The starting design is a nanobody that sits against a largely helical patch of a YCII-related domain-containing protein from Gammaproteobacteria. Every structure and effect described here is computed, and none is measured.

Target sequence: MDYFAIVCFDVAESADGRAKAGEEHRQRLRDLEAEGRLLTAGPLPRTDAYGRITEGYQGSIIIAAFDSLESARQWAKVDPYNAEGVYMETAVYPYKKVF

Starting nanobody: QVQLVESGGGLVQPGGSLRLSCAASGFKFSAVWMNWVRQPPGKGLEWVSDINQNSREITYADSVEGRFTIIRDNDKKMVYLQMTSLKTEDTAVYYCARGGGGPDGNKTLKYLKYEGQGTQVTVSS

A model of the two together, with the target as the first chain:
């Protein structure tokens, strides 16, 4: 397996969807972690015009191991956040762990 | 309130055509992937097709590729399934669903959201 970076970009008002689907979403990450496949994951906080961290999120980054680019894209695609309209876009890149 | 209302089913001979419709309300339709899923008589759900928010990514189950076309209209909040060259094996109740789809049924069907009653398609000579 190789690492892939899954970079997700939220819709403008994603808080309700994140609240509704959040536990099911986190369980998918716990499953990867239990398999030893999760390098890191976390949401990206919003910032104000001065760059200060504010309420809510503008995206997520997940770095985890998959058999292929296609399997990583499919795993990201079926996320329950996509049924609740949390992400407007998801991009997946191969990731090389250097540190 | 989230609603999905499927329509357009009916009785058709093999080789015939039908167009199914799904009217959506109560959620940000343009923000979600949409799917068609079907349940053949006496069987479980099987995934048919999906379409992303802007129609740039569309996939089909192998059994329907080349015969069925999924279409979405974000302004009208509608999803369609244009079916041609229908076979008796296509007999099923058809549902639309929100979420990301794909050919790996166990991984896909689990996270799809179903709110409609479905529409019956019967293909019989």
């Amino acid at each position: 397996m190789d690492y892939f970076a899954i970079v997700c970009f939220d819709v403008a008002e994603s808080a309700d969807g994140r609240a509704k689907a959040g536990e099911e979403h986190r369980q998918r990450l716990r499953d990867l972690e239990a398999e030893g496949r999760l390098l890191t994951a976390g949401p990206l906080p919003r910032t104000d015009a001065y760059g200060r961290i504010t309420e809510g999120y503008q995206g997520s980054i997940i770095i985890a191991a998959f058999d292929s680019l296609e399997s990583a894209r499919q795993w990201a695609k079926v996320d329950p956040y996509n049924a609740e309209g949390v992400y407007m876009e998801t991009a997946v890149y191969p990731y090389k762990k250097v540190f | 309130q989230v609603q999905l209302v499927e329509s357009g089913g009916g009785l058709v001979q093999p080789g015939g055509s039908l167009r199914l419709s799904c009217a959506a309300s109560g959620f940000k339709f343009s923000a979600v992937w949409m799917n068609w899923v079907r349940q053949p008589p006496g069987k479980g759900l099987e995934w048919v097709s999906d379409i992303n928010q802007n129609s740039r990514e569309i996939t089909y189950a192998d059994s329907v590729e080349g015969r069925f076309t999924i279409i979405r209209d974000n302004d009208k909040k509608m999803v369609y399934l244009q079916m041609t060259s229908l076979k008796t094996e296509d007999t099923a109740v058809y549902y639309c669903a929100r979420g990301g789809g794909g050919p790996d049924g166990n991984k896909t069907l689990k996270y799809l959201k179903y709110e409609g009653q479905g529409t019956q398609v019967t293909v019989s000579s």

Residues are numbered sequentially along each chain, not by an antibody scheme. The binder's Trp33 rests against target Lys77, which also forms a salt bridge with binder Asp50. Binder Arg98 pairs with target Glu84 and hydrogen-bonds to the backbone of target Ala83, while binder Gly101 makes backbone hydrogen bonds to target Gln74 and Lys77. Binder Tyr111 lies across the target's Glu24, Arg28 and Pro80, and binder Lys113 pairs with that same glutamate while leaning on target Ala83.

Each variant makes swaps in the current lead, the best binder so far. The first is R98N/G99Y, and its predicted effect is strongly negative. Asparagine lacks the charge that Arg98 offers target Glu84, and tyrosine adds bulk where Gly99 only grazes target Asn82 and Ala83. No reliable binding arrangement emerges, and either swap could be responsible.

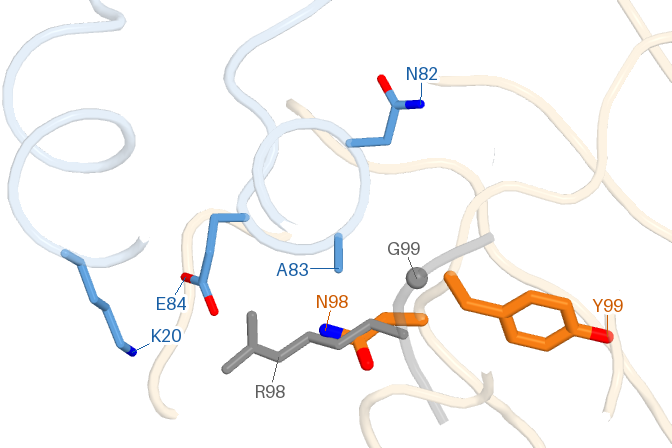
R98N/G99Y is shown near target Lys20, Asn82, Ala83 and Glu84, with old side chains gray, new ones orange and target residues blue. Here and below, any dashes link polar atoms that lie close in one sampled model; the discussion ignores those that don't recur across predictions.

R98K also has a strongly negative predicted effect, leaving the binder's placement uncertain. Lysine keeps the positive charge, so the position probably depends on arginine's longer reach and branched tip to engage target Glu84 and the Ala83 backbone together.

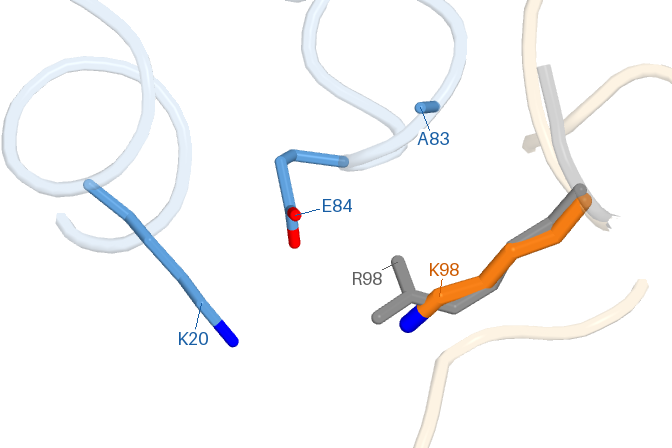
R98K is overlaid on the earlier pose, beside target Lys20, Ala83 and Glu84.

For Q53Y, in CDR2, the predicted effect is sharply negative. Gln53 only brushes target Tyr87 and Met88, yet the variant cannot be docked with confidence. The ring may not fit, though such faint contacts do not establish a cause.

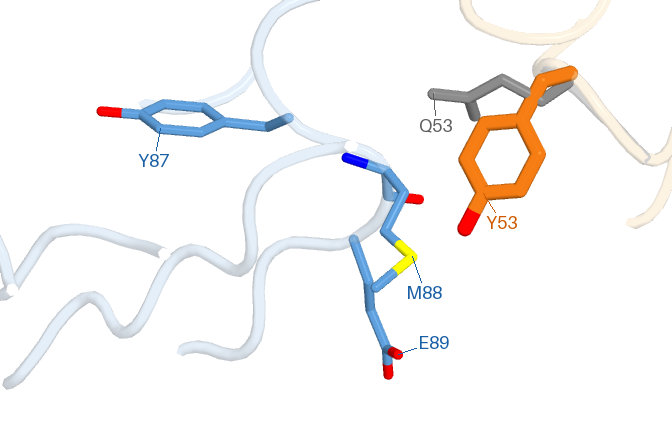
Q53Y is overlaid on the earlier pose, near target Tyr87, Met88 and Glu89.

The pair G100Q/Y111V gives a large negative predicted effect. Glutamine adds a long side chain where Gly100 skims target Lys77, Val78 and Asn82, while valine removes the ring that covers target Glu24, Arg28 and Pro80. The complex becomes ill defined, and the swaps' contributions cannot be separated here.

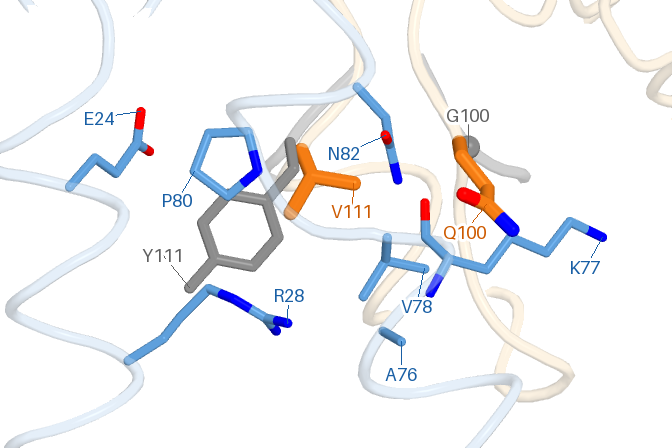
G100Q/Y111V is overlaid on the earlier pose, among target residues including Glu24, Arg28, Lys77 and Pro80.

With Y111T alone, the predicted effect is again strongly negative. The binder finds no dependable position, probably because threonine, although it keeps a hydroxyl, cannot span the target surface from Glu24 to Pro80.

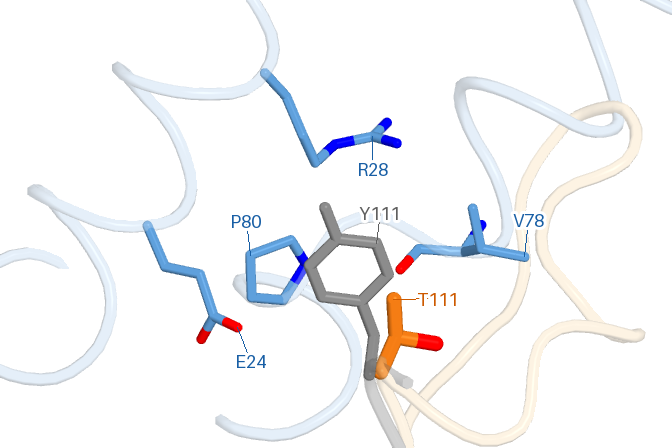
Y111T is overlaid on the earlier pose, facing target Glu24, Arg28, Val78 and Pro80.

Next comes G99D/G100N, whose predicted effect is heavily negative. Both glycines lie in light contact with the target around Asn82, and their replacements yield no trustworthy complex. The new side chains may crowd the loop, or the aspartate may be repelled by target Glu84.

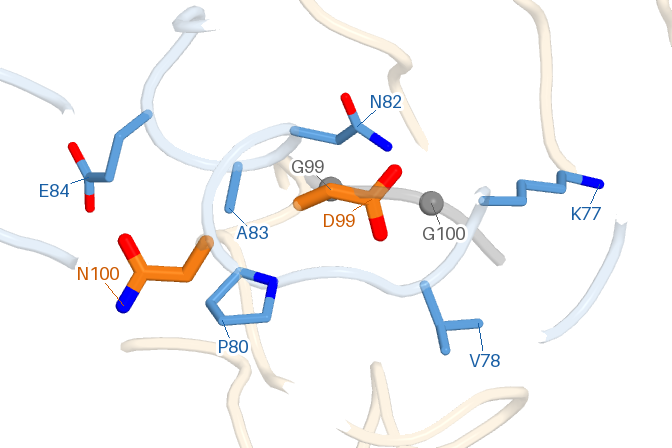
G99D/G100N is overlaid on the earlier pose, near target residues including Lys77, Asn82, Ala83 and Glu84.

The predicted effect of Y111A is strongly negative. With only a methyl group in place of the ring, the binder's placement is again unresolved. Together with the threonine result, this suggests that the target patch beside Pro80 needs a broad side chain.

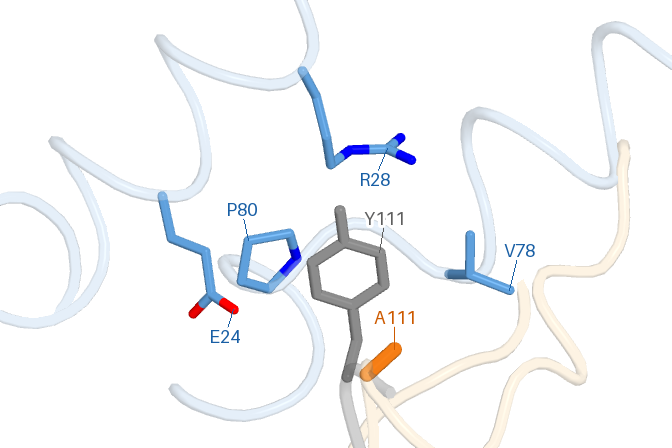
Y111A is overlaid on the earlier pose, facing target Glu24, Arg28, Val78 and Pro80.

K28R/G100A has a positive predicted effect and replaces the starting design as the current lead. In CDR1, binder Lys28 hardly reaches target Glu13, whereas arginine hydrogen-bonds to the target backbone at Glu13 and Gly85. Ala100 settles against target Lys77, which glycine only skimmed.

Elsewhere, binder Val32 gains packing against target Ala83 and Glu84, and binder Trp33 forms a backbone-to-backbone hydrogen bond with target Asn82, although binder Lys113 stops leaning on Ala83. The interface appears to seat more closely, but neither swap can be credited alone.

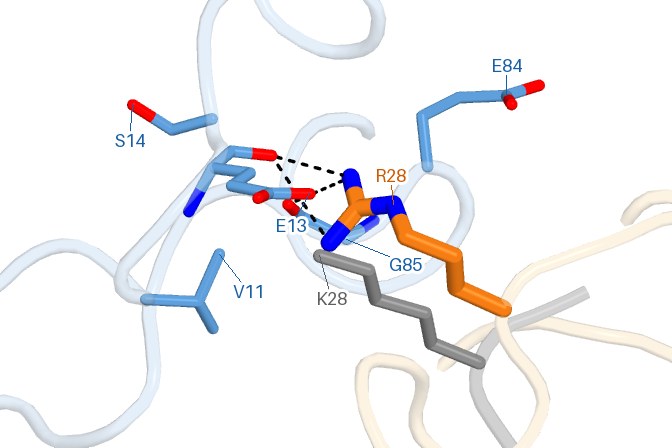
K28R is shown with target Val11, Glu13, Ser14, Glu84 and Gly85.

G101S yields a negative predicted effect. Serine preserves the backbone hydrogen bonds to target Gln74 and Lys77, and binder Arg28 even gains packing against target Glu13, so the contacts do not explain the decline. The loop may favor a shape that glycine adopts more easily.

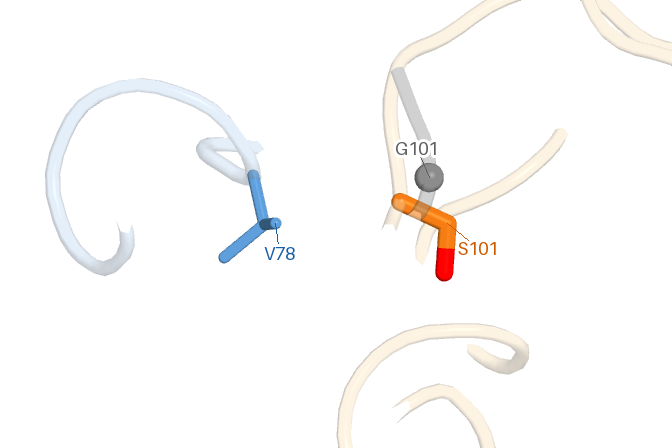
G101S appears beside target Val78.

One position along, G102P has a severely negative predicted effect. Gly102 scarcely meets target Gln74, but with proline there no convincing complex forms. Proline restricts the backbone and lacks an amide hydrogen, so it may distort the neighboring stretch that grips the target.

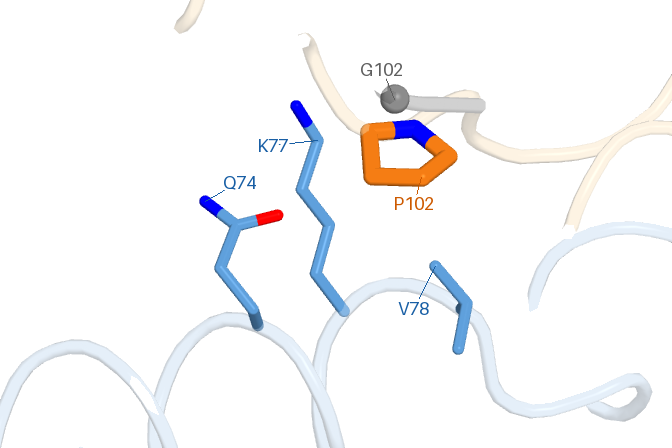
G102P is drawn with target Gln74, Lys77 and Val78.

For T59D, in CDR2, the predicted effect is positive, and the swap is carried forward. Threonine's hydrogen bond to target Lys77 becomes a salt bridge. That lysine already pairs with binder Asp50, and another short acidic side chain plausibly completes a favorable setting for its charge.

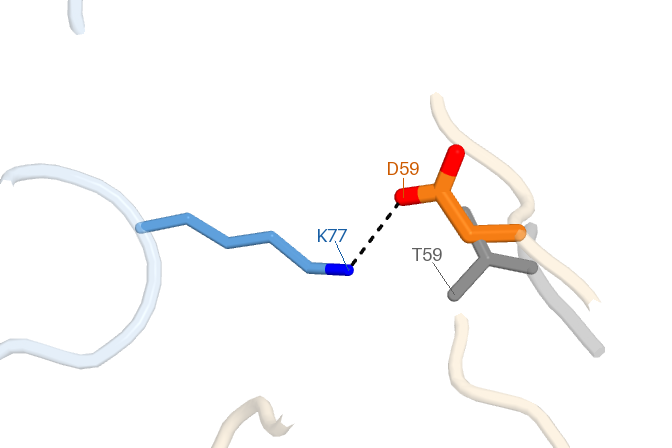
T59D is shown beside target Lys77.

K113R brings a positive predicted effect and joins the current lead. Lysine pairs only with target Glu24, while arginine keeps that link and both pairs with and packs against target Glu84. Its broad guanidinium group seems well suited to bridging these acids.

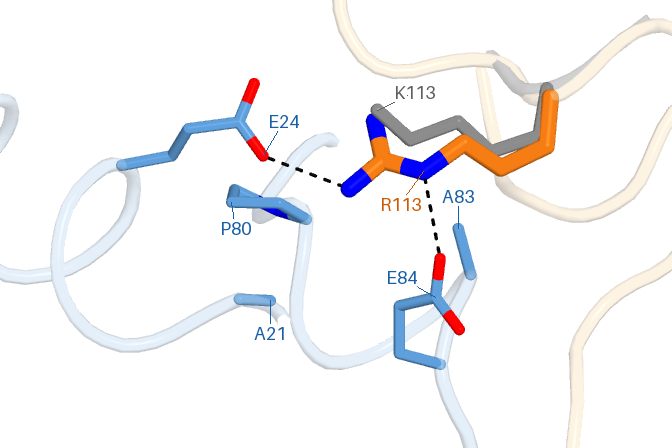
K113R appears among target Ala21, Glu24, Pro80, Ala83 and Glu84.

With A31K, in CDR1, the predicted effect is strongly negative. Alanine lightly touches target Val11, Gly85, Val86 and Tyr87, whereas lysine grazes only Gly85, and binder Gln53 loses its packing against target Met88. The long side chain finds no acidic partner and may push this edge of the interface apart.

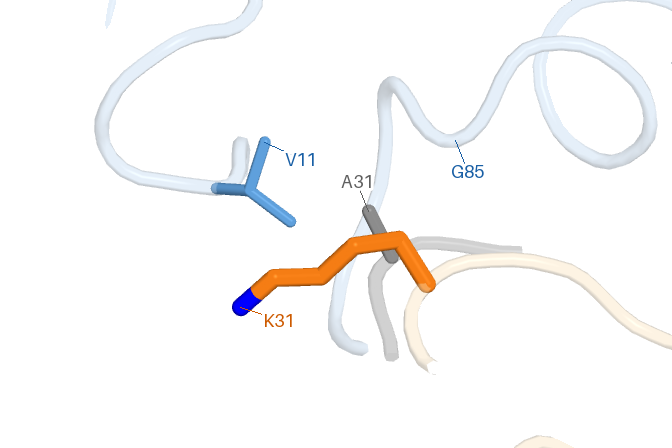
A31K is drawn near target Val11 and Gly85.

The predicted effect of N54L is essentially neutral, and the swap is not kept. Asn54 has only marginal contact with target Met88, and leucine makes no lasting contact, suggesting that this position contributes little.

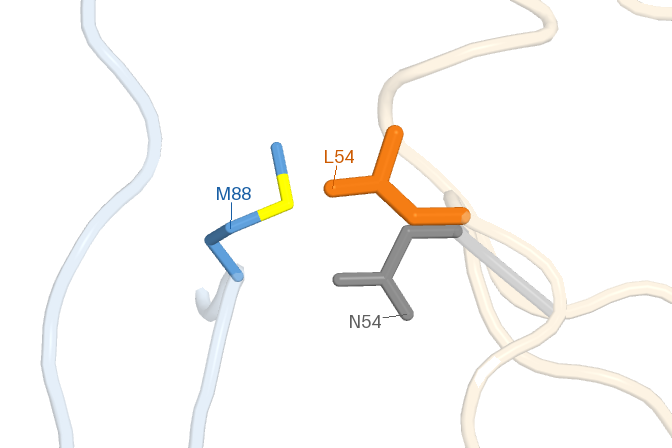
N54L is shown with target Met88.

W33S produces a large negative predicted effect. Tryptophan lies against target Lys77 and Asn82, and without it the binder has no well-supported placement. Serine could in principle keep the backbone hydrogen bond to Asn82, so the missing indole surface is the likelier cause.

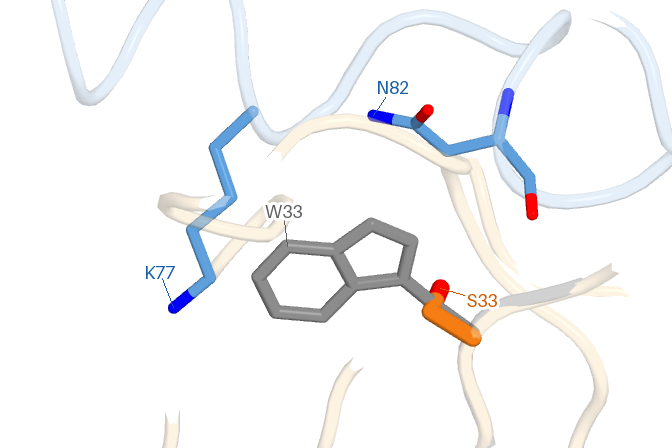
W33S is overlaid on the earlier pose, next to target Lys77 and Asn82.

For D59E, the predicted effect is strongly negative. The salt bridge to target Lys77 survives, but binder Val32 loses its packing against target Ala83 and Glu84, and binder Trp33 loses its backbone bond to target Asn82. Accommodating the extra methylene may shift the binder enough to loosen CDR1, so even a charge-preserving swap can be costly.

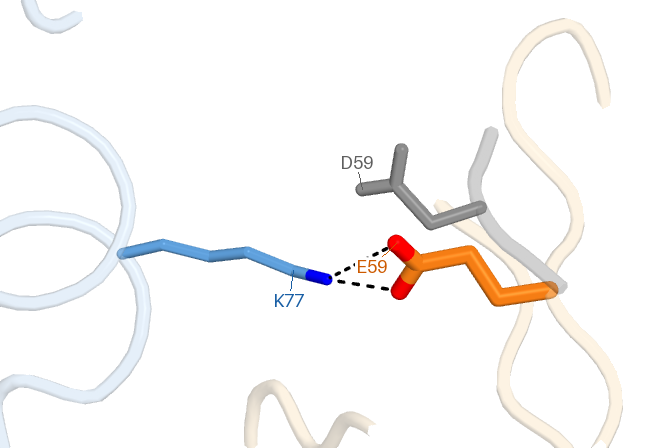
D59E appears beside target Lys77.

G101F has a sharply negative predicted effect. The backbone bond to target Lys77 remains, but the one to Gln74 disappears. Binder Pro103 now rests on target Gln74, while binder Gln53 no longer packs against target Met88. Since serine is also disfavored, glycine's backbone freedom probably matters here, with bulk adding a further penalty.

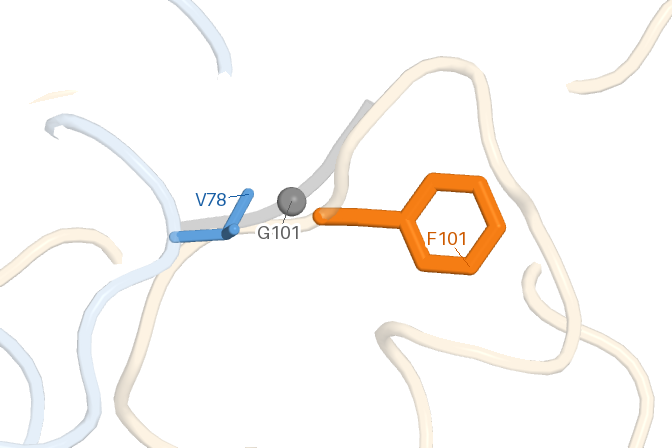
G101F is drawn near target Val78.

When Q53Y is repeated on the current lead, the predicted effect is once more strongly negative. By now Gln53 hydrogen-bonds to the backbone of target Tyr87 and lies against Met88. Tyrosine keeps that packing but moves the bond to the Met88 backbone, and binder Arg28 gains packing against target Glu13. These changes do not clearly account for so large a loss, though both attempts suggest that a slender amide fits better than a ring.

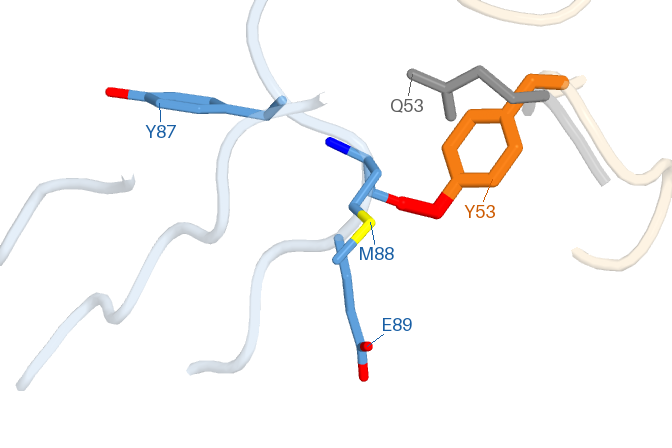
Q53Y is shown with target Tyr87, Met88 and Glu89.

The best design overall carries K28R/T59D/G100A/K113R. Relative to the start, the combined predicted effect is strongly positive, and the interface is modelled with confidence.

Final nanobody: QVQLVESGGGLVQPGGSLRLSCAASGFRFSAVWMNWVRQPPGKGLEWVSDINQNSREIDYADSVEGRFTIIRDNDKKMVYLQMTSLKTEDTAVYYCARGAGGPDGNKTLKYLRYEGQGTQVTVSS

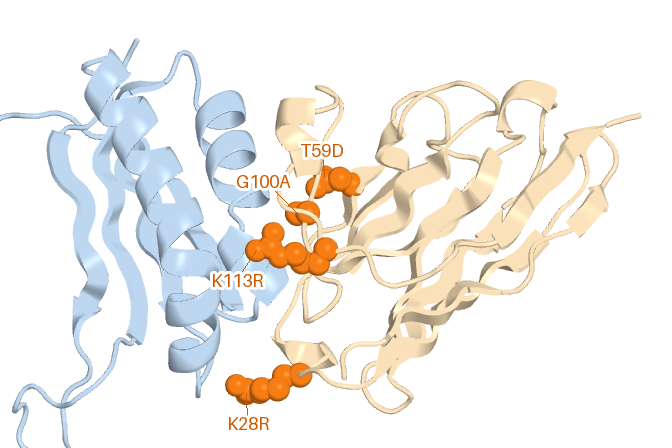
The whole final complex is shown with the target pale blue, the binder pale orange and the side chains that differ from the start as orange spheres.

The predictions favor a binder that surrounds target Lys77 with short acids at positions 50 and 59 and the broad ring of Trp33. On the target's acidic side, they favor arginine over lysine, at position 98 to hold target Glu84 and the Ala83 backbone, and at 113 to span target Glu24 and Glu84. Binder Tyr111 supplies a wide surface over target Glu24, Arg28 and Pro80, and binder Gln53 suits the edge at target Tyr87 and Met88. The binder's Arg28 and Ala100 are favored as a pair, with the arginine forming a salt bridge to target Glu13 in the final model and the alanine resting on target Lys77.

The models also favor keeping binder positions 31, 99 and 100 small, although the evidence for the latter two comes from paired swaps, and retaining glycine at 101 and 102. The changes to avoid are shrinking the aromatics at 33 and 111, placing tyrosine at 53, lengthening the acid at 59, and assuming that side chains of equal charge are interchangeable.